The target is a cyclodeaminase/cyclohydrolase domain-containing protein from Lachnospiraceae: MNTAGYNIDEYIKELGSKAPVPGGGGASAVAGALSAALSSMVCNLTVGKKSYISVEDDIKKILENMNKHMESFIKLSDKDAEVFYPLSQAYSFKPQNDEEKKMHEENMEKLLFDAAMVPLYIMKEAYSMLVAVDFLAKKGSKLAVSDAGVAVSMLRSAVCGAMMNVVINVKYMKNREKAQDLMDEASEILENTMNKADIIYRKVLEVLL

The starting design is a 70-residue minibinder: DDFDSLVSDLYTEEFLASLFKYLLADDEDDDDDDDAPFSRADMDRYIRAYAKVMGWTDDRRDRAFDLVRQ

The two are predicted to dock like this:
């Protein structure tokens, strides 16, 4: 399923419905895409301005990266739907004998792992942008600093939102060592992101006040 | 297809170091409170965490440290 291909109105209506996709994981990837798009806007509003010539080469590279981040977040949103849909179907499966029950349990474990990995990659993609968003908030056009503040808010939301999907899927995995490894990695990304994003957000807000 | 191909690797150690040098240069009025701007200790933690999250080798991580010290 390709829910990222909806126009915004269709996406919001479907997200708010009983449909199994899109869900919170896909929405978290879309928040990441919004963060990258807002960051791209700050870059475009900074390049070519005389006051910012000293950082122009860095800003142009960030712009190139933000365009790739936008594409990656849309791909991750689609991948989240792709891994969630078979998991949603598997919850309804009724095994008829002991062989089917064993195969179902093994299938569930694979589906839960795949369903946890996509939101973990959403978290990683968003985290990888954090230094660039921080740079834009401090060195980008001051006329666009509010958009850098919105960008960091969307980045934080992507990470926090995706964390929910990591937690719920690893909770039901039977391999507790693998589940704990995923939780440890996701928790570290979450802590680092929230701490830095909150500092960036407060700094931007202070400048605007 | 491959999960590893889903995460972008867009920040070289040289580029990351360049951005950090600009961020550190803006910390002239730094206080020792929890909402202080970007400190050198914060940079060190960020490089270590970034390298771990992105799967960098120790050599690549250490190059980033060397570059920010130049």

The site is a broad helical surface. Binder helix 1 lies near target L76, V118 and Y121, and the following loop crosses target N65 and H69. Helix 2 runs past target D58, V131 and F135, while helix 3 faces target Y127 and E188. All structures and binding outcomes here come from computation rather than experiment. Each round alters the template, meaning the best design so far.

Round 1 makes Y46F and Y50H, and their predicted effect on binding is detrimental. Without its hydroxyl, position 46 loses a hydrogen bond to the backbone of target V131, and it also leaves target L130. The smaller H50 still meets target S128 but no longer Y127. Either change could be responsible.

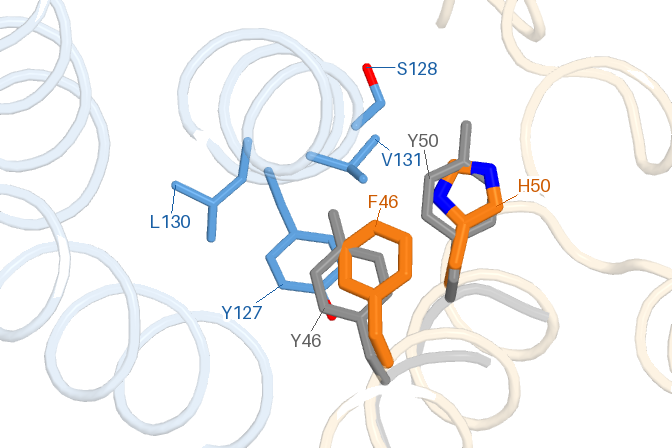
Y46F and Y50H beside target Y127, S128, L130 and V131, with old side chains gray, new ones orange and target residues blue. Only one of the repeated predictions is pictured each time, with dashes for its possible hydrogen bonds; the text goes by what most predictions agree on, which may be fewer bonds.

If you make F3E and V53R, as in round 2, predicted binding goes down. F3 rests against a largely nonpolar patch around target M117, V118 and Y121, where glutamate finds no lasting contact. R53 gains a salt bridge to target E125 but gives up valine's packing against target Y127 and I189, and binder S8 loses its hydrogen bonds to that same glutamate.

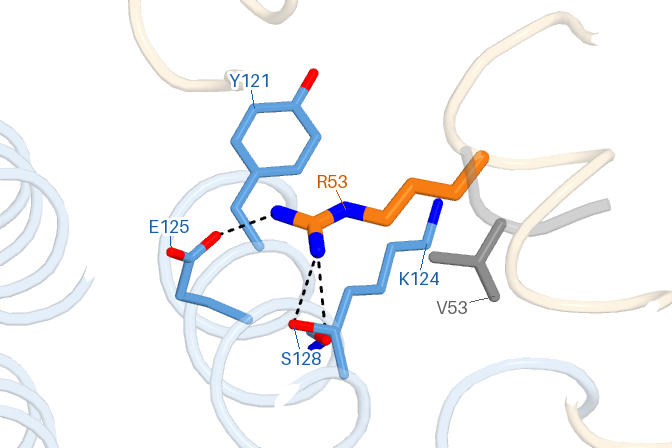
V53R near target Y121, K124, E125 and S128, with the old binder overlaid on the new pose.

Round 3, L6F with F15Y, is computed to be strongly unfavorable. F6 keeps target L76 but trades target Y121 for K79. Y15 hydrogen bonds to the backbone of target D58 while losing packing against target D58 and I62. Both side chains grow, so poorer fit is plausible at either position.

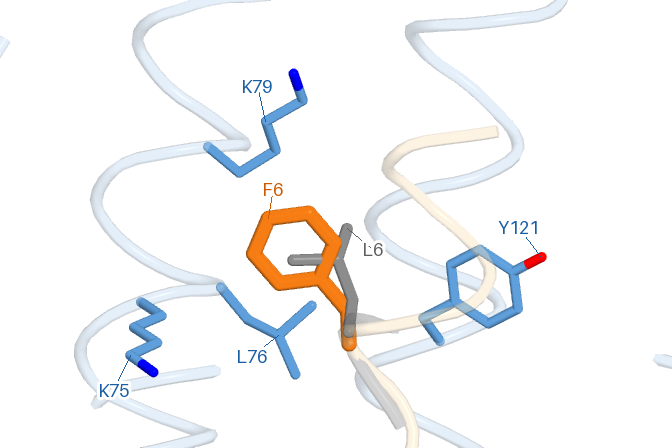
L6F among target K75, L76, K79 and Y121.

In round 4, the modelled interaction between the target and the D4L, Y22G variant is essentially unaffected. L4 packs against target Y121 where aspartate made a hydrogen bond. G22 gives up the ring's contacts, including target V55 and F135, and its backbone bonds to target K139. Gains may offset losses, and the template stays.

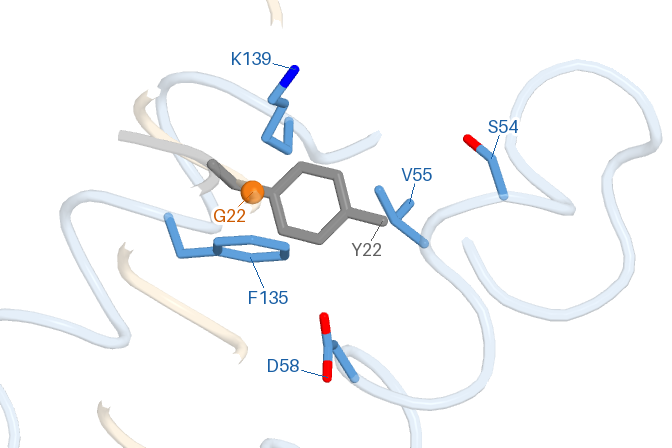
Y22G with target S54, V55, D58, F135 and K139.

Once L10F is introduced in round 5, the design becomes a weaker binder in the prediction. Both residues lie against target N65, K68 and H69 and make the same backbone hydrogen bond, so local contacts do not explain the drop. Elsewhere, binder V7 and D26 lose packing against target K124 and K139, respectively.

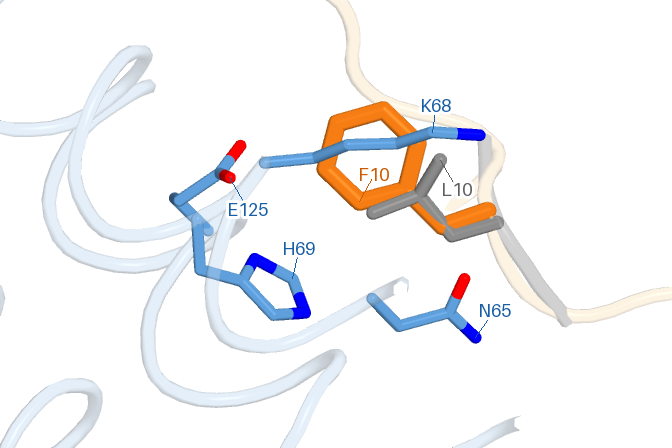
L10F next to target N65, K68, H69 and E125.

The predicted effect of A49L in round 6 is favorable. Alanine on helix 3 only grazes target Y127 and N192, whereas leucine packs against both and reaches target E188, probably filling spare room. Binder Y46 also gains hydrogen bonds to the target backbone, although a few packing contacts elsewhere lapse. This variant becomes the template.

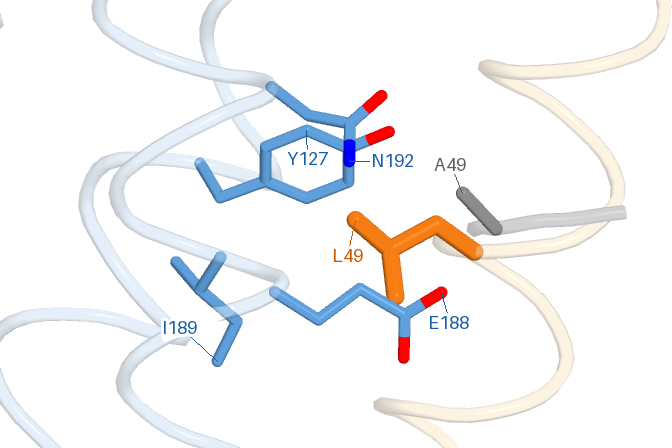
A49L facing target Y127, E188, I189 and N192.

If you make V7L and Y46F in round 7, predicted binding goes up. L7 touches target Y121 and K124, as valine does. F46 sheds tyrosine's hydrogen bonds and most of its packing, while the backbone of binder P37 gains a hydrogen bond to target K196. Neither change can be credited alone, but the hydroxyl at 46 appears dispensable here. Both join A49L in the template.

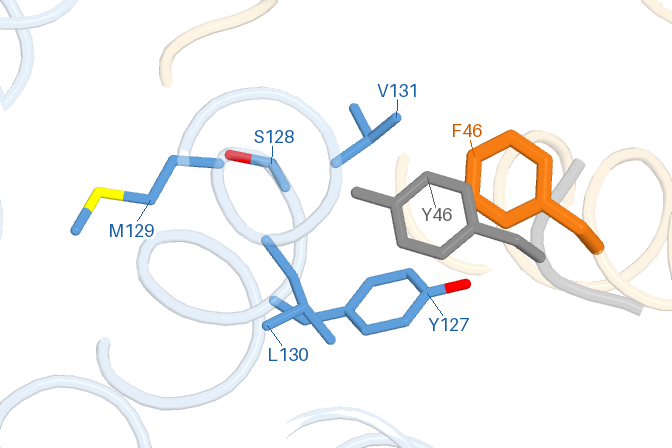
Y46F alongside target Y127, S128, M129, L130 and V131.

Round 8, D2E with L23R, is computed to be unfavorable. E2 brings its negative charge close to target D114. L23 packs against target D134, F135 and K138, whereas arginine only skims the aspartate and forms no salt bridge. Neighboring binder Y22 also loses its hold on target S54 and V55.

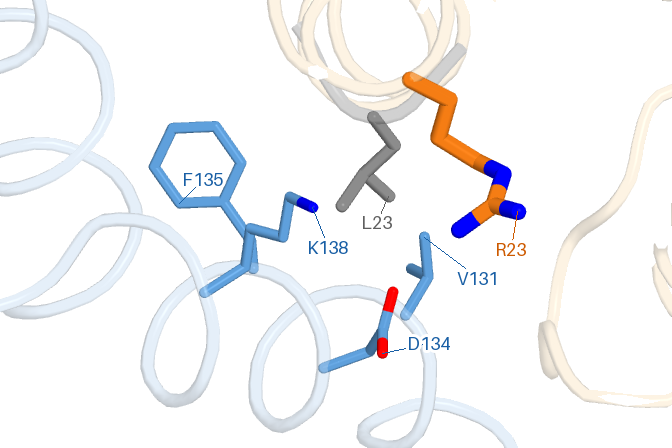
L23R near target V131, D134, F135 and K138.

In round 9, the modelled interaction between the target and the variant with D2E alone is about the same. D2 has no stable partner, and the longer glutamate reaches target K79, but exposed salt bridges often add little. The change is not kept, and it points to L23R as the likelier liability in round 8.

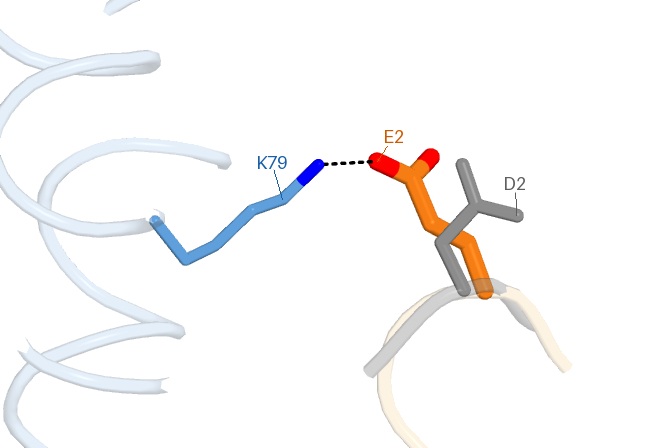
D2E and target K79.

Once Y50F and K52R are introduced in round 10, the design is expected to bind about as tightly as before. F50 preserves the ring's packing against target Y127 and S128, and R52 preserves the salt bridge to target E188. Similar chemistry seems to do the same job, and the template stands.

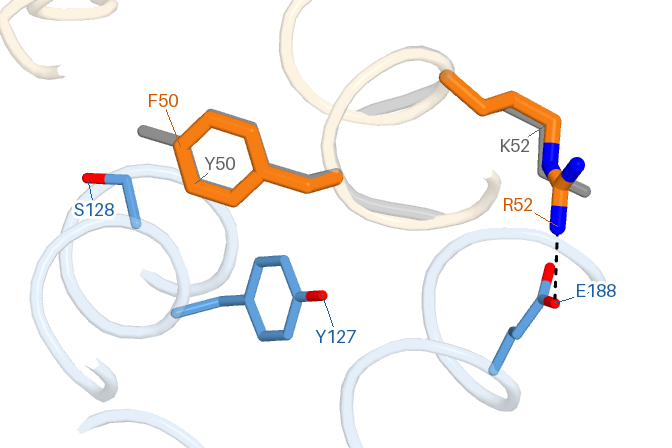
Y50F and K52R opposite target Y127, S128 and E188.

The predicted effect of Y11E and L23E in round 11 is severely detrimental. Y11 nestles among target N65, H69, S128, M129 and A132, and glutamate retains only the histidine. E23 exchanges leucine's packing for a salt bridge to target K138, close to the like charge of target D134. Both positions lose nonpolar contact, which the polar bonds apparently cannot replace.

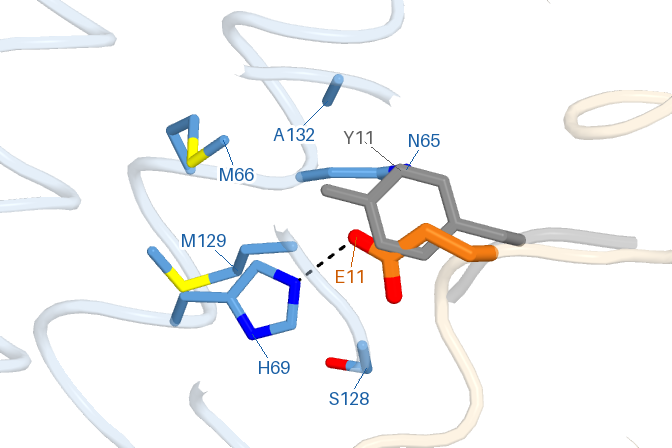
Y11E among target N65, M66, H69, S128, M129 and A132.

If you make only Y11S, as in round 12, predicted binding goes down. Serine just brushes target N65, losing the ring's packing and the hydrogen bond to target H69. Binder L10 also loses its backbone bond to target N65. This single change suggests that tyrosine both spans two target helices and steadies the binder's loop.

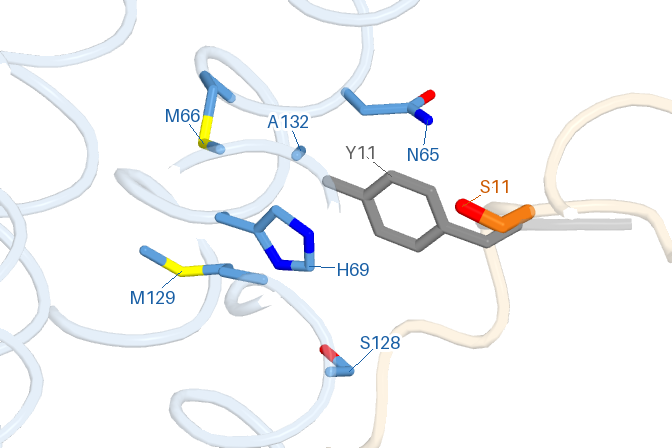
Y11S with target N65, M66, H69, S128, M129 and A132.

Round 13, L6D with F38L, is computed to be highly unfavorable. D6 abandons leucine's contacts with target L76 and K79, and nearby binder F3 comes away from target D114, M117 and V118. In the loop before helix 3, F38 covers target L130, V131, D134 and K196, but leucine scarcely reaches even the lysine. Two separate patches loosen, and their shares of the loss are unknown.

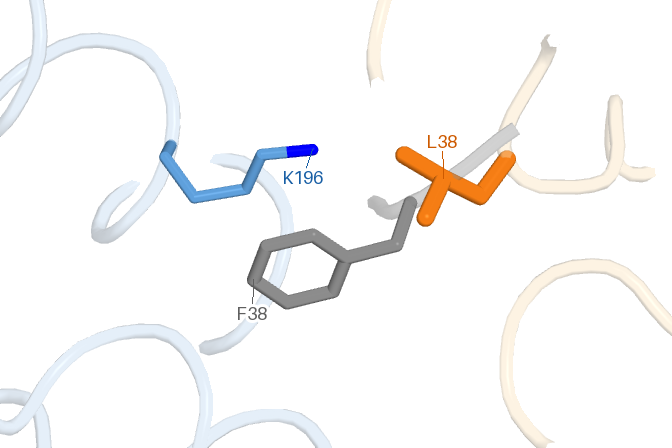
F38L near target K196, with the old binder superimposed on the new pose.

In round 14, the modelled interaction between the target and the F3W, A36L variant is largely unchanged. Tryptophan covers the same patch as phenylalanine and adds target K79, while binder D4 loses its hydrogen bond to target Y121. Position 36 stays at the fringe with either side chain. A larger ring at 3 seems tolerated, but neither change is kept.

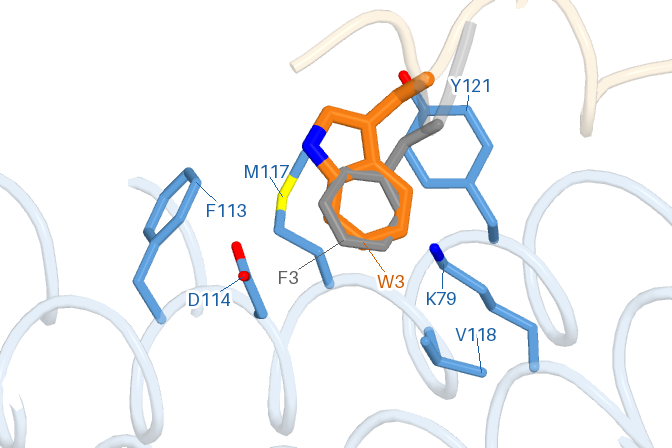
F3W beside target K79, F113, D114, M117, V118 and Y121.

Once F15P and F38I are introduced in round 15, the design is predicted to be a far weaker binder. Proline loses the ring's packing against target D58, K61 and I62, and may also distort helix 2. I38 makes only glancing contacts, and adjacent binder P37 lets go of target K196. As with leucine, an aliphatic side chain at 38 fails to reproduce the ring's contacts.

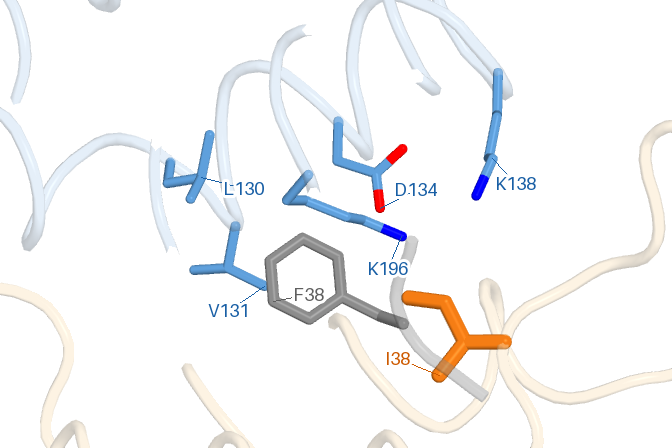
F38I with target L130, V131, D134, K138 and K196.

The predicted effect of F3S in round 16 is detrimental. Serine keeps none of the contacts with target D114, M117, V118 and Y121, and binder D4 and Y11 lose contacts too. Together with the glutamate and tryptophan variants, this suggests that the patch needs a large hydrophobic side chain.

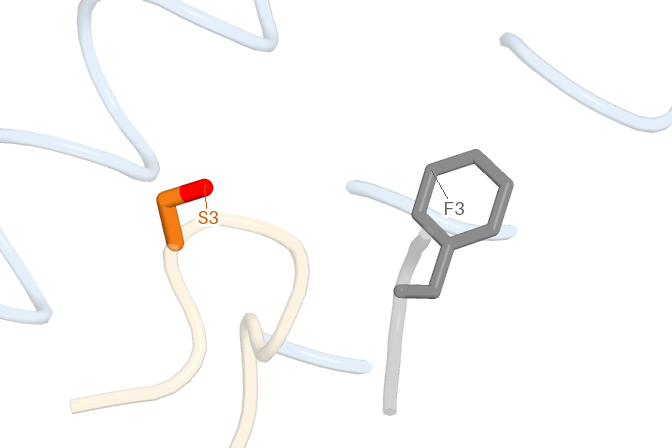
F3S with the old binder overlaid on the new pose and no target residue near enough to draw.

The best design is the round 7 template, which carries V7L, Y46F and A49L, has a confidently modelled interface and is predicted to bind far better than the start: DDFDSLLSDLYTEEFLASLFKYLLADDEDDDDDDDAPFSRADMDRFIRLYAKVMGWTDDRRDRAFDLVRQ

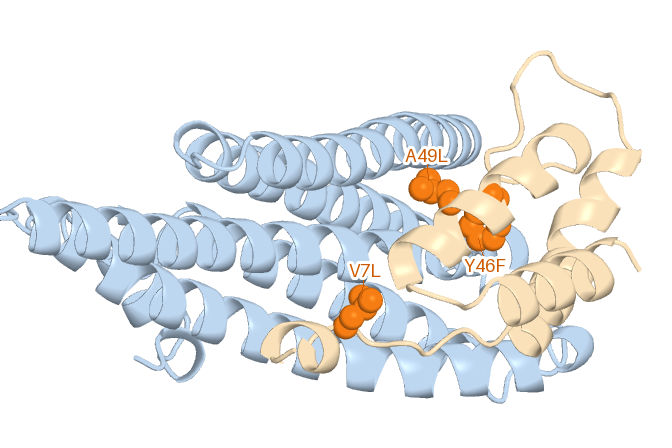
The final complex, with the target pale blue, the binder pale orange and the side chains changed from the start as orange spheres.

The predictions favor a binder that spreads hydrophobic packing across this target's helices. The clearest evidence, from single changes, supports an aromatic ring at binder position 3 against target M117, V118 and Y121, tyrosine at 11 between target H69 and M129, and leucine at 49 against target Y127 and N192. Leucine is also preferred to phenylalanine at 10. Paired changes suggest, less firmly, keeping phenylalanine at 15 and 38, leucine at 6 and 23, valine at 53, and L7 together with F46.

The predictions tolerate conservative swaps at binder positions 2, 50 and 52, without rewarding them. They disfavor small polar residues at 3 and 11, and designs that put charges at the packing positions 3, 6, 11, 23 or 53, even when a new salt bridge forms. Extra bulk looks most useful where a short side chain falls just shy of the target, as alanine does at 49.